An arginine, the second of an adjacent pair, sits on a helix in the binding site of this target, a TetR family transcriptional regulator from Nocardia (possibly just one domain of it). The binder is a nanobody, numbered sequentially along its chain. All structures and outcomes here come from computer models, with nothing measured.

Target: MTGTETLSTELTAAERRAALRRLVVIFGLMNKMIELSAAGAPRQLAEHAAAARDLVGELVTDIARLP

Starting nanobody: EVQLVESGGGLVQAGDSLRLSCTASGRTSSIKSVAWFRQAPGKEREFVSVILWRLGSPDYADSVRGRFSISADSAKNTVYLQMNSLKPEDTAVYYCAVSPRYLGLAPPRPESYDHWGQGTQVTVSS

This is the structural model for those sequences.
Amino acid sequence: MTGTETLSTELTAAERRAALRRLVVIFGLMNKMIELSAAGAPRQLAEHAAAARDLVGELVTDIARLP
Amino acid sequence: EVQLVESGGGLVQAGDSLRLSCTASGRTSSIKSVAWFRQAPGKEREFVSVILWRLGSPDYADSVRGRFSISADSAKNTVYLQMNSLKPEDTAVYYCAVSPRYLGLAPPRPESYDHWGQGTQVTVSS
Repeated sequence: MTGTETLSTELTAAERRAALRRLVVIFGLMNKMIELSAAGAPRQLAEHAAAARDLVGELVTDIARLP
Repeated sequence: EVQLVESGGGLVQAGDSLRLSCTASGRTSSIKSVAWFRQAPGKEREFVSVILWRLGSPDYADSVRGRFSISADSAKNTVYLQMNSLKPEDTAVYYCAVSPRYLGLAPPRPESYDHWGQGTQVTVSS
């Protein structure tokens, strides 16, 4: 039965685009982390890692809230 | 604490450009995300753009993508919003807001930002 009790697990097209854009940003941060690791820049590496973690956390939270 | 001052608003014609500025002062070291929101009369605040303060990584609402550009000058503690090809529907009070967390576009949530400027009016006549 898929009536009004069905939990929404589907993303709208707008929600998919927004999630994909955020994933692209996270991917870019991870690529930068690889560069910073090779450059021996641990403070900048940690800052990029924190940003990636925060964006992943926001994405998970946003998906969990979708109707 | 953190103080934010927006400037650069004004009255322009459709097709014109404007550049908004948001200058932060006080305890700015905690700032990680800076966003622009706008509010037209009778409407709720609408997300416009966000940037990760020292890291770059700009993002935009679909309604302004390709026309607006956000950038930061961390030496001046200032974030800019370059608004090109302005339309009457861009008329609003524009606010900058900051967060101690790295935030992305979706979903745009005003409650995720803990300090706000007082706003600058942008009016675009046809």

At the start, the binder's L55 in CDR2 rests on target L29 and A51, its D59 in CDR2 forms a salt bridge with target R21, and its Y102 in CDR3 lies against target A51 and D54. Substitutions always name binder residues. Each trial is compared with the working design, the best so far, and its substitutions carry forward only where stated.

True or false: A106G/P108L, at two CDR3 positions with no steady target contact, binds less tightly than the starting design? False; it is predicted to bind more tightly and becomes the working design. G106 only grazes target D62 and L108 makes no steady contact, but the backbone of binder G104 gains a hydrogen bond to target R22, and CDR2 packs more widely. Adding a glycine and removing a proline may let the loop settle differently.

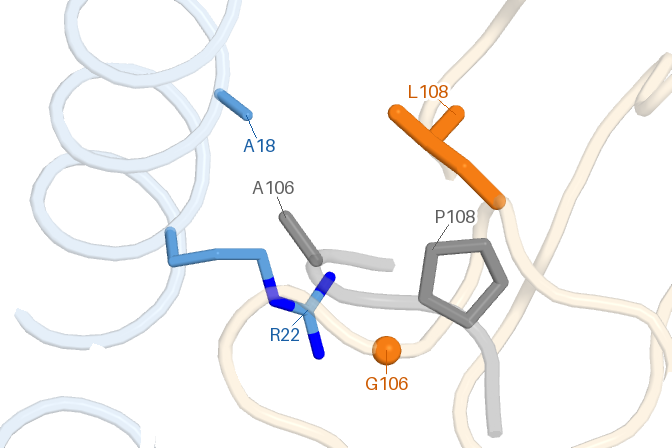
A106G/P108L near target A18 and R22, with old side chains gray, new ones orange and target residues blue. The close-ups each come from a single predicted structure, whose polar contacts are dashed; the discussion ignores those that don't recur across predictions.

Binder R54 in CDR2 pairs with target E47, while R109 in CDR3 brushes target D62. Does R54Y/R109K bring stronger binding? No; predicted binding roughly matches the working design. Neither new residue holds a steady contact, but binder D59 gains a salt bridge with target R17, which may offset the lost one.

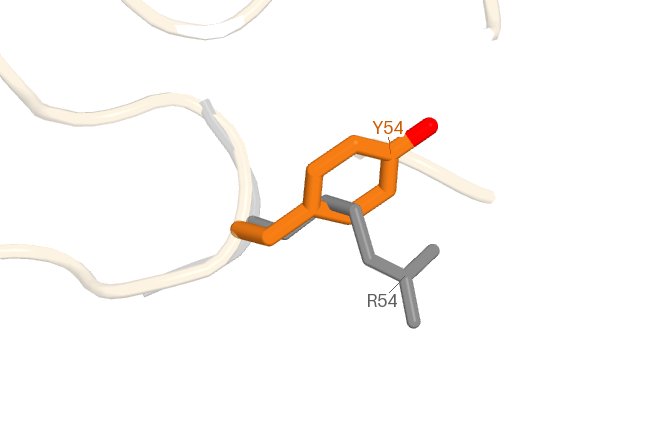
R54Y, with the old binder laid onto the new pose and no target residue close enough to draw.

Binder L55 packs against target L29, E47 and H48. L105 in CDR3 touches target A18, A19, L59 and D62, with a backbone hydrogen bond to the last. Would L55Y/L105R be a step backward? Yes, predicted binding worsens, and the model finds no reliable placement. Arginine probably suits the largely nonpolar surroundings of position 105 poorly, though the tyrosine may contribute.

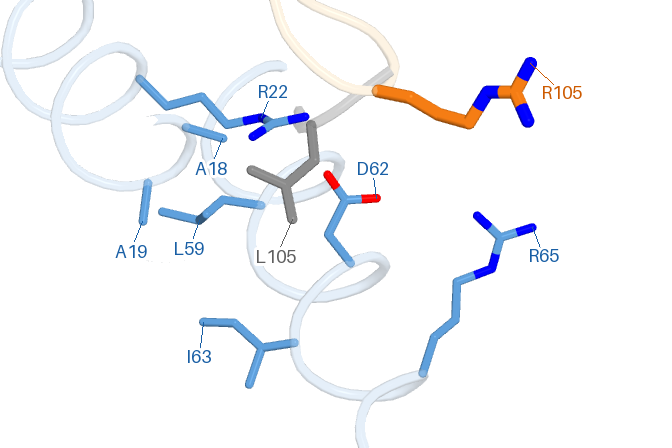
L105R among target A18, A19, R22, L59, D62, I63 and R65.

In CDR3, G104 bonds to target R22 through its backbone, and P107 just reaches the same arginine. What happens with G104R/P107W? Predicted binding falls sharply, and the pose becomes uncertain. A positive charge beside target R22, or a bulky ring replacing the loop's proline, could be responsible.

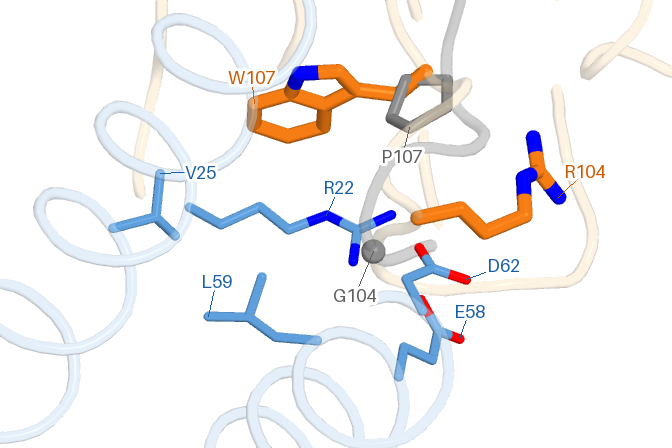
G104R/P107W with target R22, V25, E58, L59 and D62.

P100R/R101Q/G104M changes CDR3 at an uninvolved proline, an arginine paired with target E58, and the glycine bonded to target R22. Tighter, looser or the same? Much tighter, by prediction, and this becomes the working design. The pose shifts. R100 and Q101 make only glancing contacts, while M104 packs against target R22, I26, L55, E58 and L59 and bonds through its backbone to target D62. The backbone of binder Y102 now bonds to target R22 and E58. Methionine plausibly fills a nonpolar space between the helices, though no trial isolates its share.

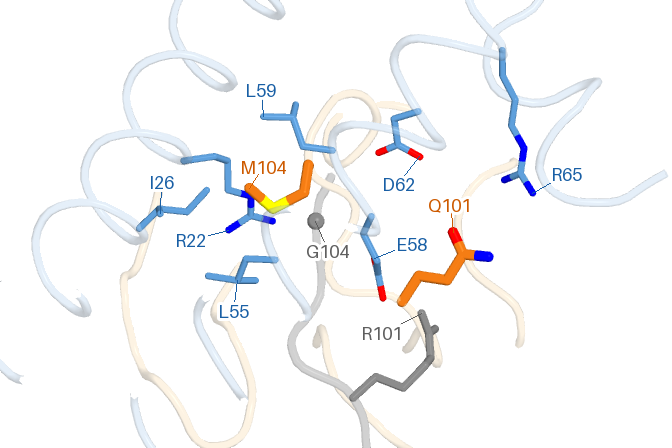
G104M and R101Q with target R22, I26, L55, E58, L59, D62 and R65.

In this pose, binder L55 touches the target's own L55, and binder Y102 lies on target D54, L55 and E58. Binder L105 nestles among target L7, L11, L59, D62, I63 and L66. True or false: L55T/Y102L/L105K binds less tightly? True; the predicted loss is large, with no dependable pose. Putting a charged lysine into that leucine-rich pocket is a likely cause, although all three positions were in contact.

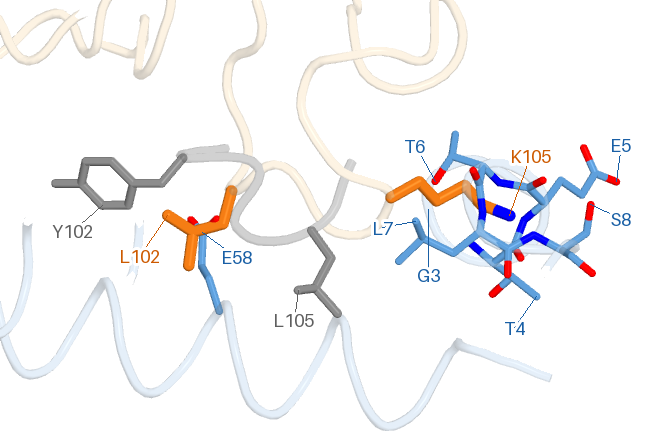
L105K and Y102L laid onto the earlier pose, near target residues G3 to S8 and E58.

S33R/L105A/G106Y alters that pocket leucine, a CDR1 serine grazing target R22, and a glycine grazing target L7 and D62. Does it strengthen binding? No, predicted binding weakens greatly, and no convincing complex forms. Alanine would leave the pocket underfilled, while the two larger residues may crowd the interface.

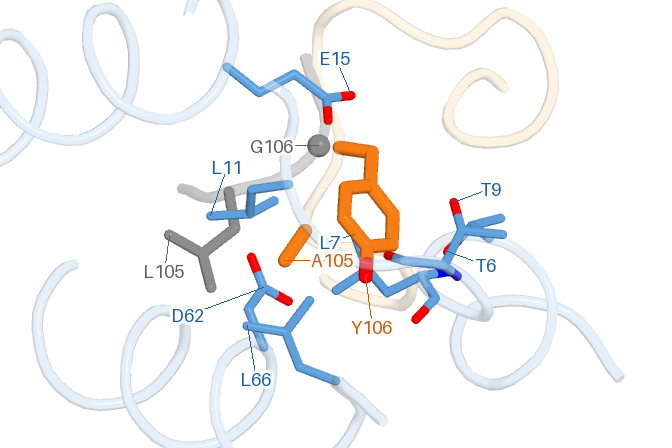
L105A and G106Y laid onto the earlier pose, with target T6, L7, T9, L11, E15, D62 and L66.

Binder D59 rests on target R21 and forms a salt bridge with it, while S33 lightly touches target R22. Would S33V/D59Y be a setback? Yes, a large one in the prediction, leaving the binder without a clear placement. Tyrosine cannot supply the negative charge that complements target R21, which may explain the loss, though valine's part is unknown.

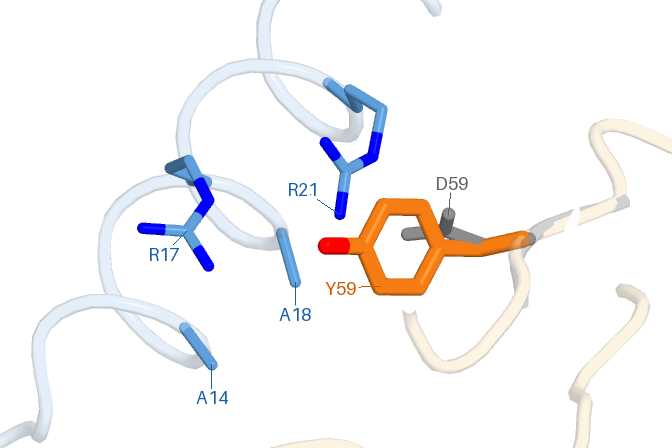
D59Y laid onto the earlier pose, with target A14, R17, A18 and R21.

In CDR3, L108 now lies on target A14 and E15. Binder R109 bonds to the backbone of target T6, T9 and E10, touches target L7, and pairs with target E15. What happens if D59W/L108N/R109Y replaces these two and the aspartate facing target R21? Predicted binding drops steeply, with no trustworthy pose. Two salt bridges become impossible, and tyrosine probably cannot reproduce arginine's fan of hydrogen bonds.

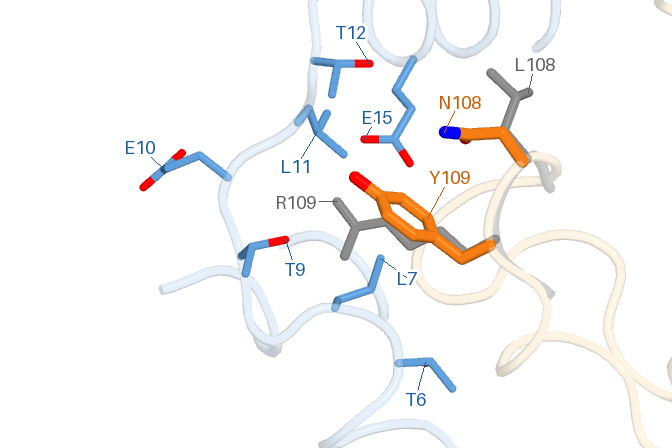
R109Y and L108N laid onto the earlier pose, with target T6, L7, T9, E10, L11, T12 and E15.

Y102H/L108F changes the tyrosine over target D54, L55 and E58 and the leucine on target A14 and E15. What is the verdict? Looser, as modelled. H102 keeps the backbone bonds and adds a hydrogen bond to target E58 but leaves target D54, while F108 keeps leucine's partners. Elsewhere, binder M104 loses target I26 and binder D62 loses a salt bridge with target R17. Those losses may outweigh the gains.

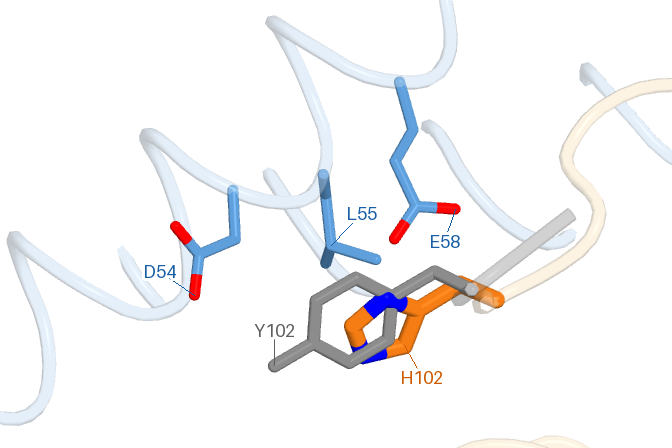
Y102H with target D54, L55 and E58.

True or false: Y102H/M104F, changing that tyrosine and the methionine set among target R22, I26, L55, E58 and L59, binds less tightly? True, and the predicted loss is large. H102 behaves as before, and F104 keeps methionine's partners and adds target L23. However, binder L105 loses target L59, and binder R109 loses its bond to target T6. The rigid ring may displace neighbouring parts of the loop.

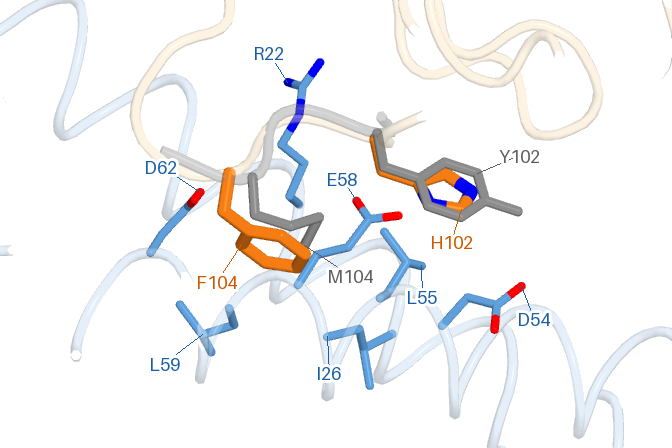
M104F/Y102H with target R22, I26, D54, L55, E58, L59 and D62.

Binder K32 in CDR1 skims target E58, L52 in CDR2 rests on target R22, and L105 fills its pocket. Does K32S/L52V/L105E improve binding? No, it is predicted to be far weaker, with the pose unresolved. Glutamate would bring a negative charge among nonpolar side chains and close to target D62, a plausible penalty whatever the other substitutions do.

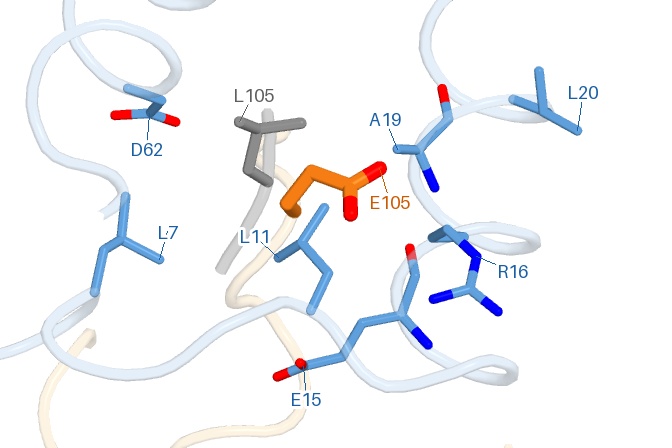
L105E laid onto the earlier pose, with target L7, L11, E15, R16, A19, L20 and D62.

In CDR3, Y102 and L103 both bond to target R22 and E58 through their backbones, and the tyrosine also covers target D54, L55 and E58. Would Y102N/L103N be a step backward? No, it is a predicted step forward and becomes the working design. The backbone bonds survive, and N102 adds hydrogen bonds to target D54 and E58. A small neutral amide seems well matched to these two acids, though N103 may also help.

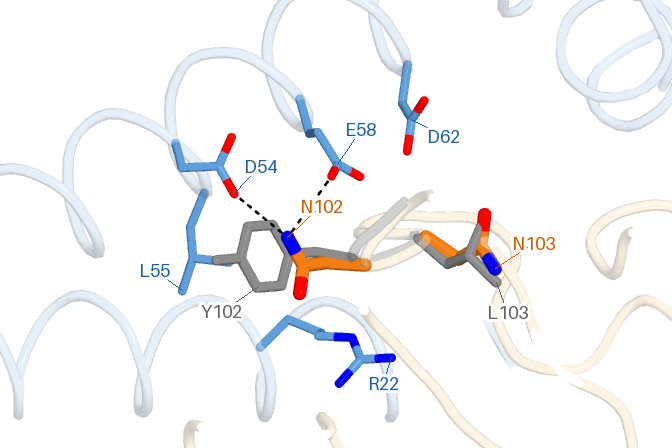
Y102N/L103N with target R22, D54, L55, E58 and D62.

Binder V50 in CDR2 grazes target R22, P107 packs against it, and L105 occupies the pocket. What happens with V50W/L105Y/P107Q? Predicted binding decreases greatly, and no pose is credible. Tyrosine may be too large or polar for the pocket, and the other changes could disturb the packing around target R22.

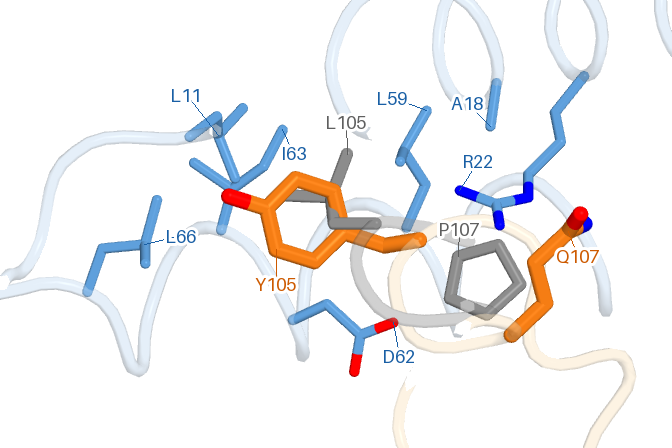
L105Y and P107Q with target L11, A18, R22, L59, D62, I63 and L66.

Binder S57 in CDR2 touches target V25, and E111 in CDR3 touches target T6. Is S57T/E111Q tighter, looser or the same? Far looser, according to the model. T57 keeps its contact, but Q111 has no steady partner. Binder R109 loses its contact with target L7 and its bond to the backbone of target T9, and binder N103 loses its bond to target R22. E111 may help position the loop, but the contacts hardly explain so large a drop.

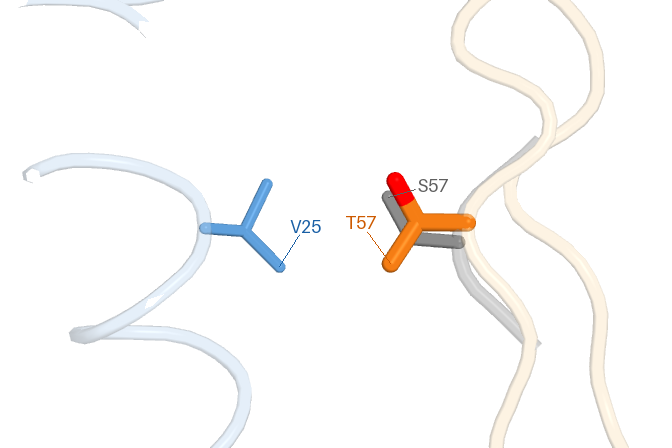
S57T beside target V25.

Binder L55 lies against target L29 and L55, and binder D59 still pairs with target R21. True or false: L55I/D59H binds less tightly? True; predicted binding is much weaker and the placement unreliable. As in the other trials at position 59, the negative charge is gone, although isoleucine's different branching could also matter.

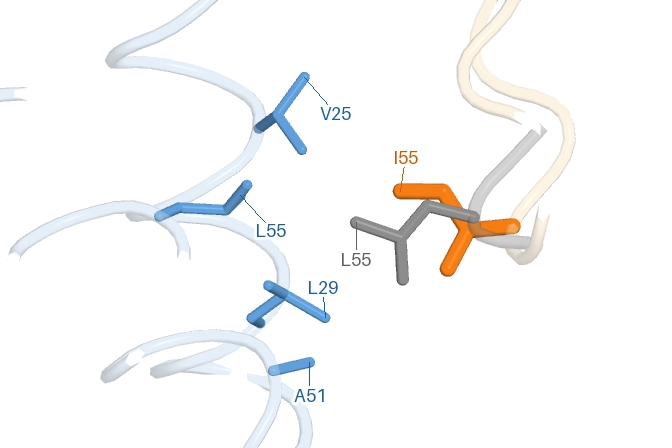
L55I laid onto the earlier pose, with target V25, L29, A51 and L55.

Binder N102 and N103 hold target R22 and E58 through their backbones, and N102 also bonds to both target acids, D54 and E58. Does N102L/N103Q give stronger binding? No, predicted binding weakens greatly. L102 still packs on target D54, L55 and E58 but makes no hydrogen bonds, and Q103 keeps only the bond to target R22. Packing alone apparently cannot replace this polar network.

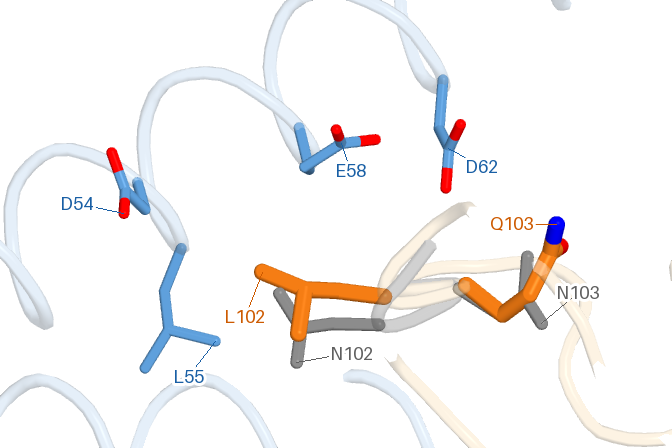
N102L/N103Q with target D54, L55, E58 and D62.

Would N102D/L105Y, changing the asparagine bonded to target D54 and E58 and the pocket leucine, be a step backward? Yes, predicted binding worsens severely, and the model cannot place the binder with confidence. Aspartate would face two like charges, and tyrosine may again fit the pocket badly.

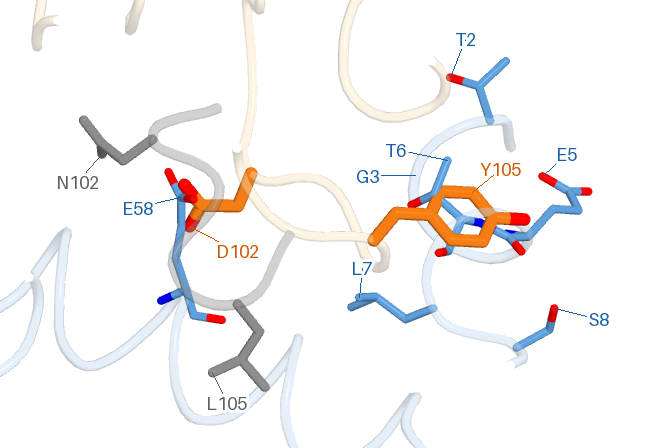
L105Y and N102D laid onto the earlier pose, with target T2, G3, E5, T6, L7, S8 and E58.

The best design overall carries A106G/P108L, P100R/R101Q/G104M and Y102N/L103N, all in CDR3. It is predicted to bind far better than the start, with a confidently modelled interface.

Final nanobody: EVQLVESGGGLVQAGDSLRLSCTASGRTSSIKSVAWFRQAPGKEREFVSVILWRLGSPDYADSVRGRFSISADSAKNTVYLQMNSLKPEDTAVYYCAVSRQNNMLGPLRPESYDHWGQGTQVTVSS

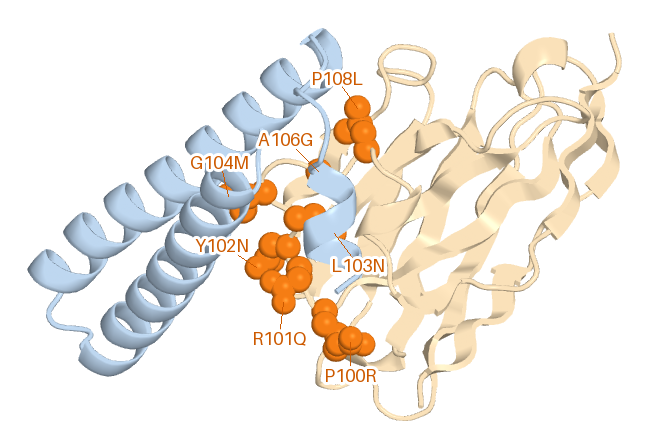
The whole final complex, with the target pale blue, the binder pale orange and side chains that differ from the start as orange spheres.

For this target, the predictions favor a CDR3 that combines hydrogen bonds with well-fitted nonpolar side chains. Asparagines at binder positions 102 and 103 present their backbones to target R22 and E58, with N102 also engaging target D54. A flexible methionine at 104 lies against target I26, L55 and L59, and leucine at 105 fills the pocket lined by target L7, L11, L59, I63 and L66. Around this core, the models favor binder R109 against target E15 and the nearby backbone, E111 beside target T6, D59 opposite target R21, and leucines at 55 and 108.

The changes to avoid appear to be charged, tiny or aromatic residues at binder position 105, arginine or phenylalanine at 104, leucine or an acid at 102, and loss of the charge at 59. Because every trial combined substitutions, these preferences for single positions remain inferences.